User: The target is a bacterial thioredoxin-dependent peroxiredoxin.

Target sequence: MKVGERAPDFTLTDQDKNEINLTKDLLSKGGDVVLTFYPFDFSPVCTTEMQCFTGDIAKFEQKGATVVGISCDSFFAHKAWADTLGLKTTLLADMHREVCKAYGFYFPPLNCAARGTVVIGPDGVVKWVNARELKDAVKNDELLAAIS

Starting binder: GYYFSEEDFEEAAKEIKKLIEKRFNNDPEARLEVILPFRLLDMLLESLYELKEENGGDGYIPEEEVKKILKKSAKEAVTIKKYFEEGLI

Folding the sequences together gives this model.
Amino acid sequence: MKVGERAPDFTLTDQDKNEINLTKDLLSKGGDVVLTFYPFDFSPVCTTEMQCFTGDIAKFEQKGATVVGISCDSFFAHKAWADTLGLKTTLLADMHREVCKAYGFYFPPLNCAARGTVVIGPDGVVKWVNARELKDAVKNDELLAAIS
Amino acid sequence: GYYFSEEDFEEAAKEIKKLIEKRFNNDPEARLEVILPFRLLDMLLESLYELKEENGGDGYIPEEEVKKILKKSAKEAVTIKKYFEEGLI
């Protein structure tokens, strides 16, 4: 996935069993959309990342941005994780691995999403890409600087 | 084979969640105890969705498919444990 490419569209189910489409439900809000891919609910690195997004949610909202987490966990796992930790971000279930593969964030050894973050403008064009090693949480100050 | 309802998955998820509520943030190994059961649960759910798409399934998973899922889950658990113990996830 490269800056300037059109973000692949998708429809996935969130932790509350709502179907969420990238174009119709996220980009339509008129602000930037942050998609953050991660390996597994409940893992230490993933937990740190999502707790930071929840702690910074007002900063993203102030910029008009929507933050969405994506993993290959089911919406049952997402719900349990979000409830346990008080997570405020939408979590999408890529159970067929189609979205993480389309974005180039599939990690074959664990059959899961790799760790990567993409900022998409309201026009559907990718503005920022950050591919990281599995152990490296995104740095929210760098991410916030990439949002208009 | 076995019949699975959405309520079965919801109840299983609640039982797994209780493990975290008792030990969360105080024991890194407690996280693995939750990750692995959810991986098995999710493989069963994935199989149900695939069977529904192919055959209009009613929650039934053939015993041979359940056996494949159990074997695959056990093999994946070894790999996940290695990544977890190395601090990679």
């Amino acid at each position: 996935m490269k800056v300037g490419e059109r973000a692949p569209d998708f429809t996935l189910t969130d932790q509350d069993k709502n179907e969420i489409n990238l174009t119709k439900d996220l980009l339509s809000k008129g602000g930037d959309v942050v998609l953050t891919f991660y390996p597994f609910d409940f893992s230490p690195v993933c937990t740190t990342e999502m707790q930071c997004f929840t702690g910074d949610i007002a900063k993203f909202e102030q910029k008009g941005a929507t933050v969405v987490g994506i993993s290959c966990d089911s919406f049952f796992a997402h719900k349990a994780w979000a409830d346990t930790l008080g997570l405020k971000t939408t979590l999408l279930a890529d159970m067929h691995r189609e979205v993480c593969k389309a974005y180039g964030f599939y990690f074959p050894p664990l059959n899961c999403a790799a760790r990567g973050t993409v900022v998409i403008g309201p026009d559907g064009v990718v503005k920022w890409v950050n591919a990281r090693e599995l152990k490296d949480a995104v740095k929210n100050d760098e991410l916030l600087a990439a949002i208009s | 084979g076995y019949y699975f309802s959405e309520e079965d998955f919801e109840e299983a998820a609640k039982e797994i969640k209780k493990l975290i509520e008792k030990r969360f943030n105080n024991d890194p190994e407690a996280r693995l105890e939750v990750i692995l059961p959810f991986r098995l649960l999710d493989m069963l759910l994935e199989s149900l969705y695939e069977l529904k798409e192919e055959n209009g399934g009613d929650g039934y998973i053939p015993e041979e498919e359940v056996k494949k899922i159990l074997k695959k889950s056990a093999k994946e658990a070894v790999t996940i444990k290695k990544y977890f113990e190395e601090g990679l996830i």

Model: All structures and outcomes here come from predictions of the interface, not from measured affinities.

User: The first candidate makes the binder replacements F9I, E10V, R39V and E53Y. F9 and E10 touch target F76, R39 lies against target F40 near R97, and E53 has no steady partner. What happens?

Model: The calculation strongly disfavors it. V10 and V39 keep their packing, but I9 lets go of target F76. That lost aromatic contact may matter, though four simultaneous changes obscure the cause.

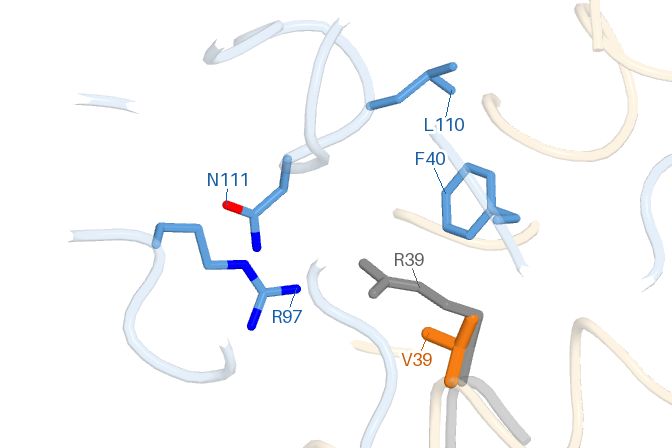
R39V beside target F40 and R97, with the old side chain gray, the new one orange and target residues blue. Dashes in these pictures mark polar contacts in a single prediction; some don't hold up in repeat predictions, and the text doesn't count them.

User: What about D42V and I89Y? D42 hydrogen-bonds to target S74, while I89 nestles against target P39, F40 and L134.

Model: A large predicted loss, with no reliable binding pose. Valine cannot make aspartate's side-chain hydrogen bonds, and tyrosine may be too bulky for its site; either could be responsible.

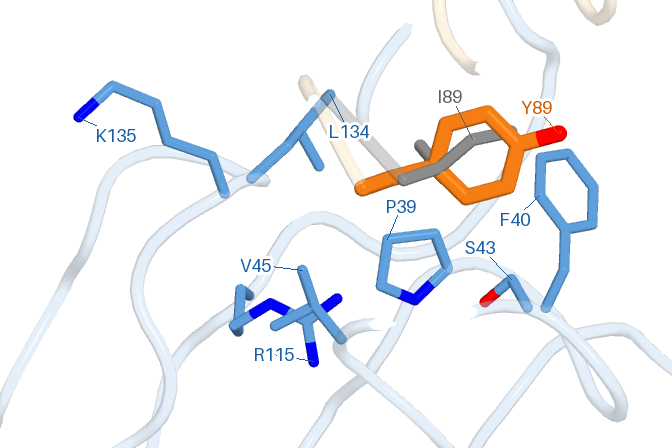
I89Y among target P39, F40 and L134.

User: And E10Q with I20V? E10 touches target F76, and I20 meets target F42 and T84.

Model: The prediction hardly moves, so the parent stays. Q10 still touches F76, while V20 loses steady contact, suggesting that isoleucine's packing here is dispensable.

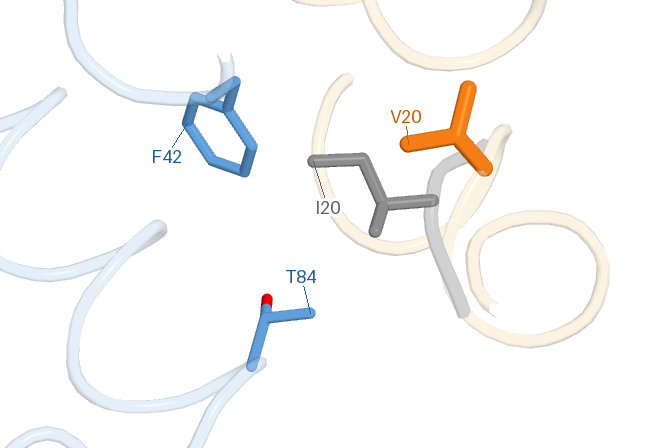
I20V near target F42 and T84.

User: Suppose I20V comes with A13N, R31K and F84W. On the target, A13 touches F76, R31 touches F42 and P44, and F84 touches P44.

Model: That is predicted to weaken binding. N13, V20 and W84 hold the old contacts, but K31 disengages and binder I89 loses target L134. Poorer packing at those two sites is a possible cause.

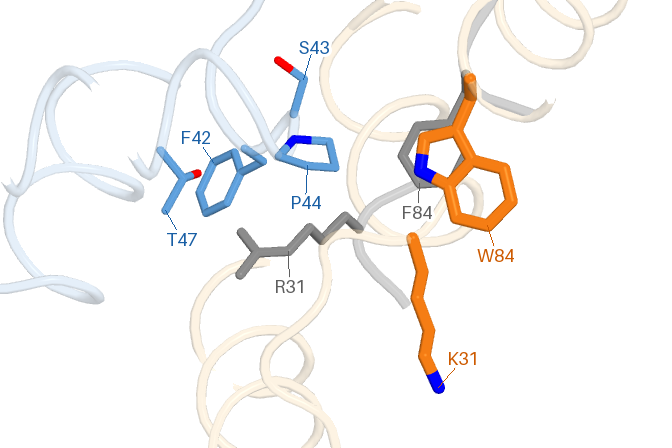
R31K and F84W around target F42 and P44.

User: How do D42L and Y83F fare? D42 bonds to target S74, and Y83 rests on target F107, L110 and L134.

Model: They bring a large predicted loss. The pose shifts, L42 lands on target F76 and A77, and F83 loses L134. Hydrophobic contact probably cannot substitute for the serine hydrogen bonds, although Y83F may contribute.

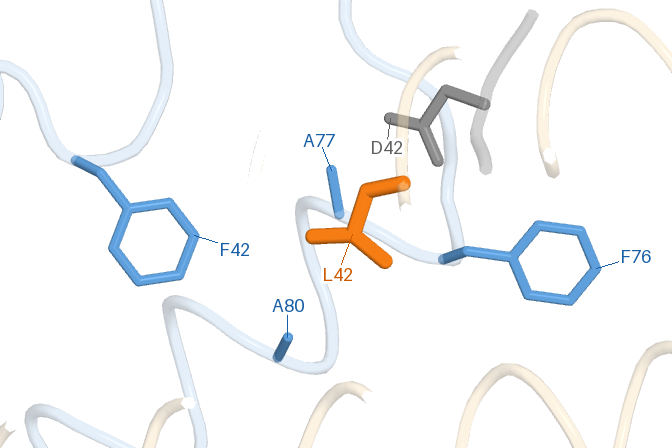
D42L near target F76 and A77, with the old binder overlaid on the new pose.

User: Consider E6K, E46F, I80L and Y83Q. E6 and E46 form salt bridges with target K17 and R97, I80 touches target F40, and Y83 has its three hydrophobic partners.

Model: The calculation disfavors this candidate. Both salt bridges vanish, and Q83 keeps only target L110. F46 gains target H96 and L80 gains L110, apparently too little to offset losses that include the tyrosine ring's broad packing.

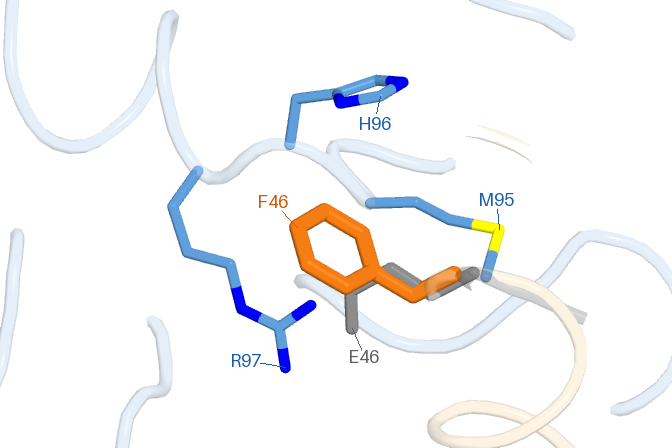
E46F beside target M95, H96 and R97.

User: What of E6D and F84L, where E6 pairs with target K17 and F84 leans on target P44?

Model: The predicted outcome is essentially unchanged, and the parent remains. D6 loses the salt bridge and L84 moves to target S43, so neither that bridge nor that ring seems essential.

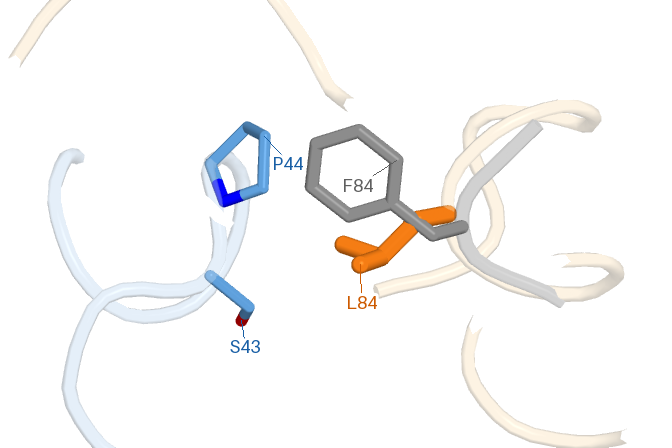
F84L by target S43 and P44.

User: Take R31K, I35K and F38L. All three original residues touch target F42; R31 also meets P44, I35 meets S43, and F38 meets A77 and A80.

Model: Predicted binding weakens sharply. K31 only grazes its partners, K35 turns to target F40, and L38 loses A80. Together they probably loosen the hydrophobic enclosure of target F42.

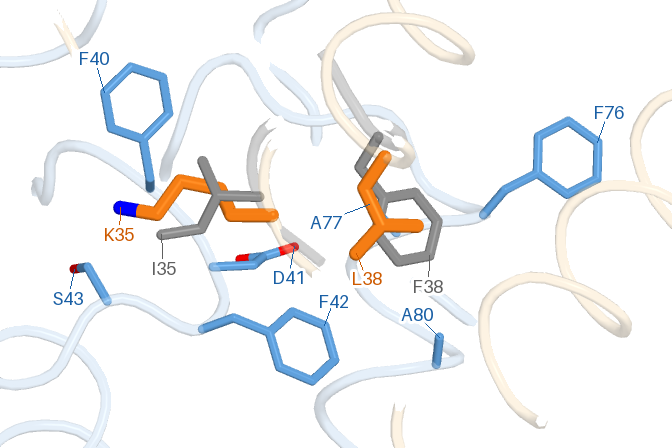
I35K and F38L around target F40, F42, A77 and A80.

User: How about V34I, E46L and E50T? V34 touches target F42, E46 touches target M95 and pairs with R97, and E50 has no steady partner.

Model: A predicted gain, making this the new parent. I34 stays on F42, L46 packs against M95 and target H96, and T50 brushes H96. Added nonpolar surface may outweigh the lost salt bridge, but no replacement earns the credit alone.

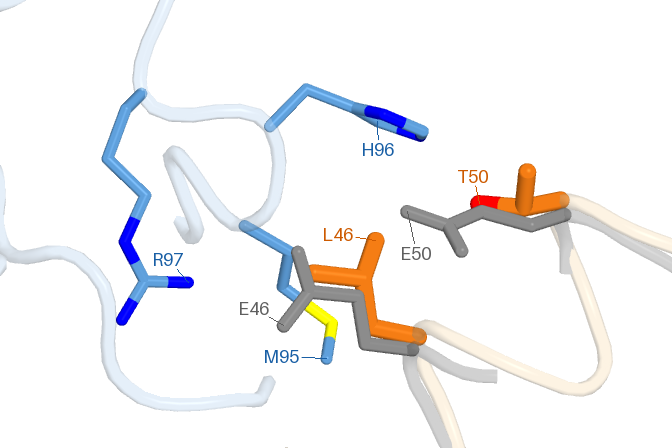
E46L and E50T near target M95, H96 and R97.

User: What follows from E6Y, R31M, L46E and V78K? E6 pairs with target K17, R31 now hydrogen-bonds to target T47 and F42's backbone, L46 covers target M95 and H96, and V78 lacks a steady partner.

Model: A predicted loss. Y6 gains packing on target F75 and F76, and E46 recovers the bridge to target R97. However, M31 cannot make those hydrogen bonds and position 46 loses its packing, which may cost more.

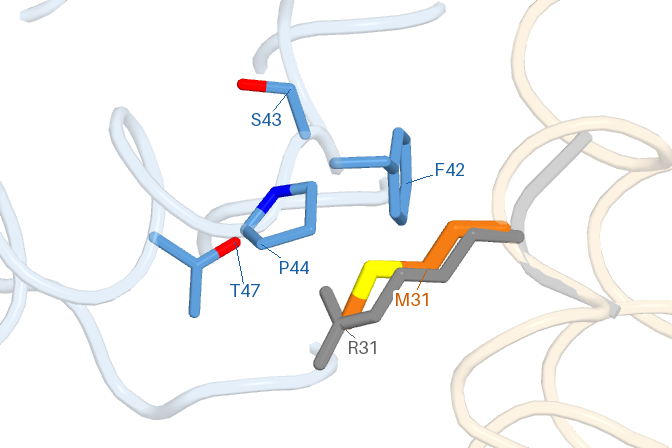
R31M near target F42, P44 and T47.

User: And E21K, F24Y, R31Q and F84M? E21 has no steady contact, F24 touches target F42 and T84, and both R31 and F84 touch target P44.

Model: The calculation favors this candidate, which becomes the parent. Q31 and M84 stay on P44, and K21 remains unengaged. Y24 keeps its packing and takes over R31's hydrogen bond to the F42 backbone. A ring that also donates a hydrogen bond plausibly helps, though it is not tested alone.

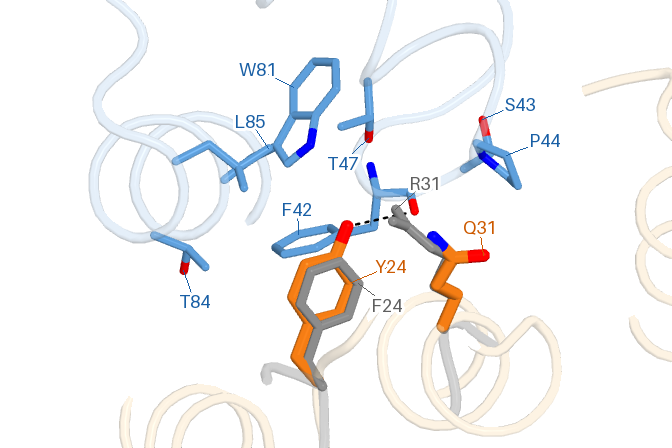
F24Y and R31Q around target F42, P44 and T84.

User: Now I20V, D42I and Y49D. I20 touches target F42 and T84, D42 bonds to target S74, and Y49 rests on target M95.

Model: This is predicted to weaken binding. V20 keeps its partners, and D49 trades M95 for target H96. I42 packs against S74 without hydrogen-bonding, again suggesting that the aspartate is useful despite the like charge of nearby target D73.

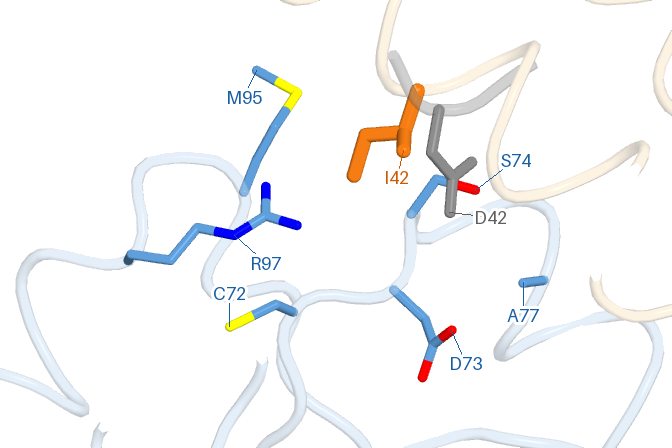
D42I beside target D73, S74 and M95.

User: What do I20A and E53R do? I20 has those same two partners, while E53 just brushes target H96.

Model: They are predicted to strengthen binding, and both enter the parent. R53 packs on H96 and forms a salt bridge with target E98, so the charge reversal likely helps. A20 keeps only target F42, and may leave room for binder Y24, which now also hydrogen-bonds to target T47.

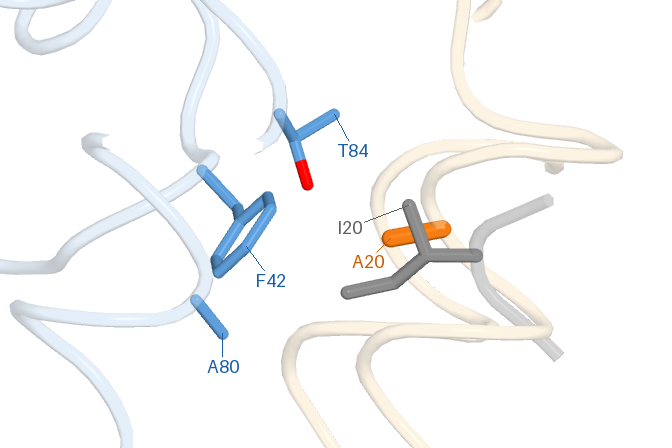
I20A near target F42 and T84.

User: Consider A20V, I35A, Y49E and R53K. On the target, A20 touches F42, I35 touches F42 and S43, Y49 touches M95, and R53 engages H96 and E98.

Model: The predicted loss is large. V20 adds target T84 and E49 bonds to H96, but A35 loses its packing, E49 leaves M95, and K53 finds no steady partner. Positive charge alone seems insufficient at position 53.

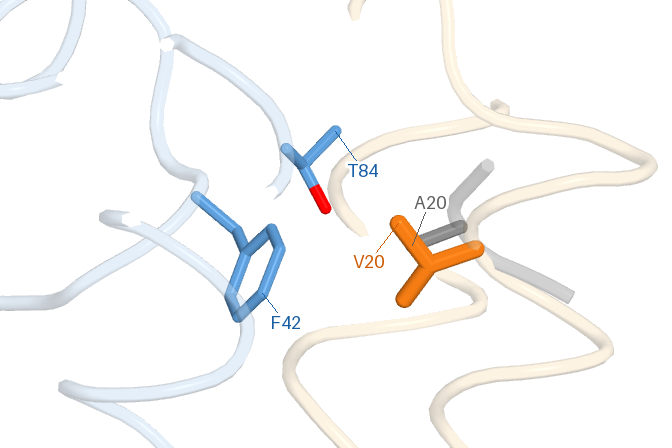
A20V beside target F42 and T84.

User: What about K17Y and L45Y? Binder K17 touches target A80 and pairs with D83, while L45 sits on target F76 and M95.

Model: The calculation disfavors the pair. Y17 swaps the salt bridge for a hydrogen bond, and Y45 adds target F75. Meanwhile binder L46 and Y49 lose M95, and R53 loses its packing on target H96, perhaps displaced by the larger ring.

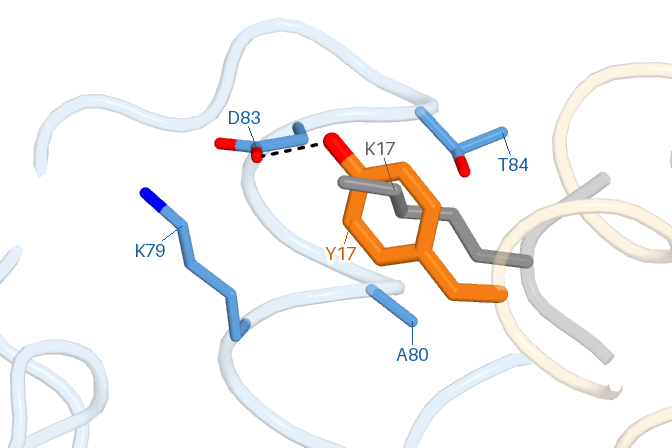
K17Y near target K79, A80 and D83.

User: And F9A, I35V and R39K? Their target partners are F76 for F9, F42 and S43 for I35, and F40 for R39.

Model: Predicted binding is weaker. A9 and V35 keep their partners with smaller side chains, while K39 loses F40 and remains near the like-charged target R97. Thinner packing is a plausible explanation.

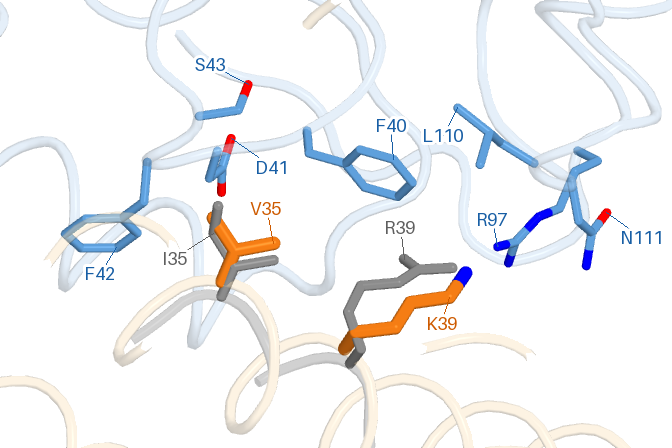
R39K and I35V near target F40, F42, S43 and R97.

User: Suppose R39K instead joins L46E, Y49L and E76L. L46 touches target M95 and H96, Y49 touches M95, and E76 grazes target L110.

Model: The calculation finds little difference, so the parent stays. K39 keeps target F40 and pairs with D73, E46 pairs with target R97, and L76 packs on L110. These contacts may balance the reduced packing at positions 46 and 49.

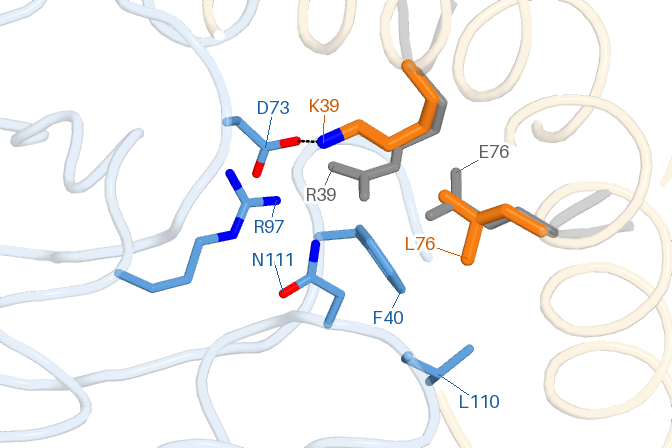
R39K and E76L near target F40, D73 and L110.

User: How does L45Y fare with Y2K? Y2 has no steady target contact, and L45 lies on target F76 and M95.

Model: It is a predicted loss. K2 stays unengaged, pointing toward Y45 as the cause. The ring again reaches target F75, while binder Y49 leaves M95 and R53 loses target H96 and E98, consistent with crowding along that helix.

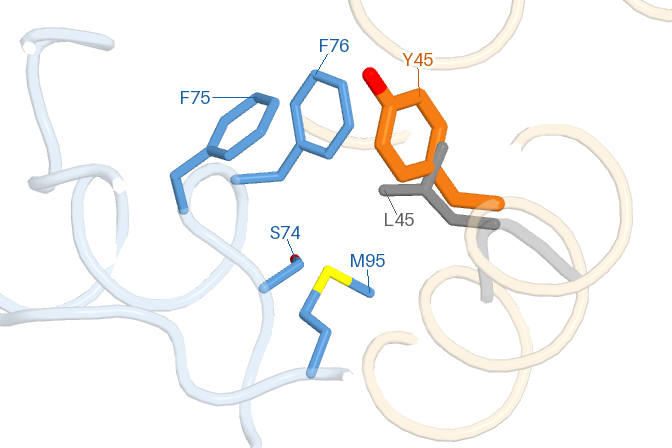
L45Y among target F75, F76 and M95.

User: What about E10Q, I34L, D42S and L45F? E10 now pairs with target K17, I34 touches target F42, D42 bonds to target S74, and L45 packs as before.

Model: The calculation heavily disfavors them. L34 holds F42, but Q10 loses its bridge, S42 only grazes S74, and F45 brings similar neighboring losses to Y45. Even a polar serine seems too short to replace the aspartate.

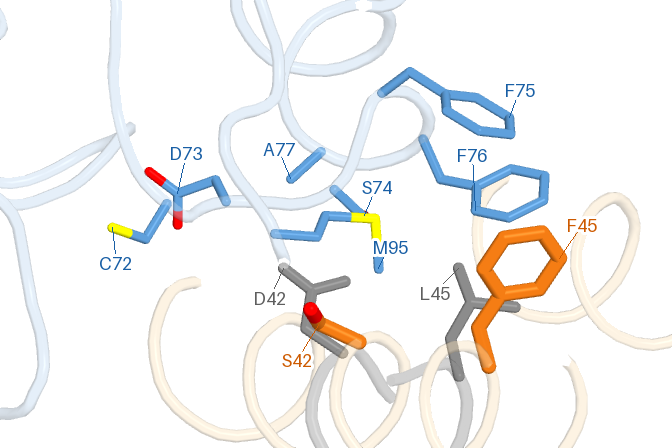
D42S and L45F around target S74, F75, F76 and M95.

User: Which design is best overall, and what does this target want?

Model: The best carries I20A, E21K, F24Y, R31Q, V34I, E46L, E50T, E53R and F84M, a large predicted gain over the start, with a confidently modelled interface.

Its sequence: GYYFSEEDFEEAAKEIKKLAKKRYNNDPEAQLEIILPFRLLDMLLLSLYTLKRENGGDGYIPEEEVKKILKKSAKEAVTIKKYMEEGLI

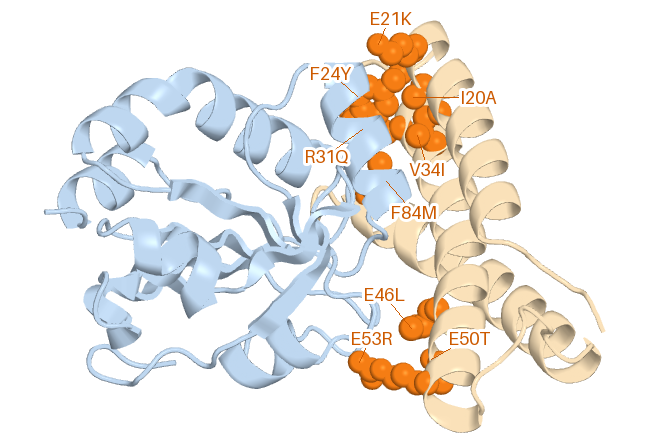
The final complex, with the target pale blue, the binder pale orange and side chains changed from the start as orange spheres.

Most replacements come in groups, so individual roles are inferred. The predictions favor hydrophobic packing around target F42 from binder I34, I35 and F38, with Y24 adding hydrogen bonds and a small residue sufficing at 20. Binder F9 and L45 cover target F76, while Y83 and I89 pack against target L110 and L134. Among polar contacts, they favor binder D42 bonding to target S74 and R53 reaching target E98, with L46 and Y49 covering target M95 between them. Positions 6 and 84 appear more tolerant.

The predictions argue against replacing binder D42, placing an aromatic ring at 45, shrinking or charging 35, and trimming F9, F38 or Y83.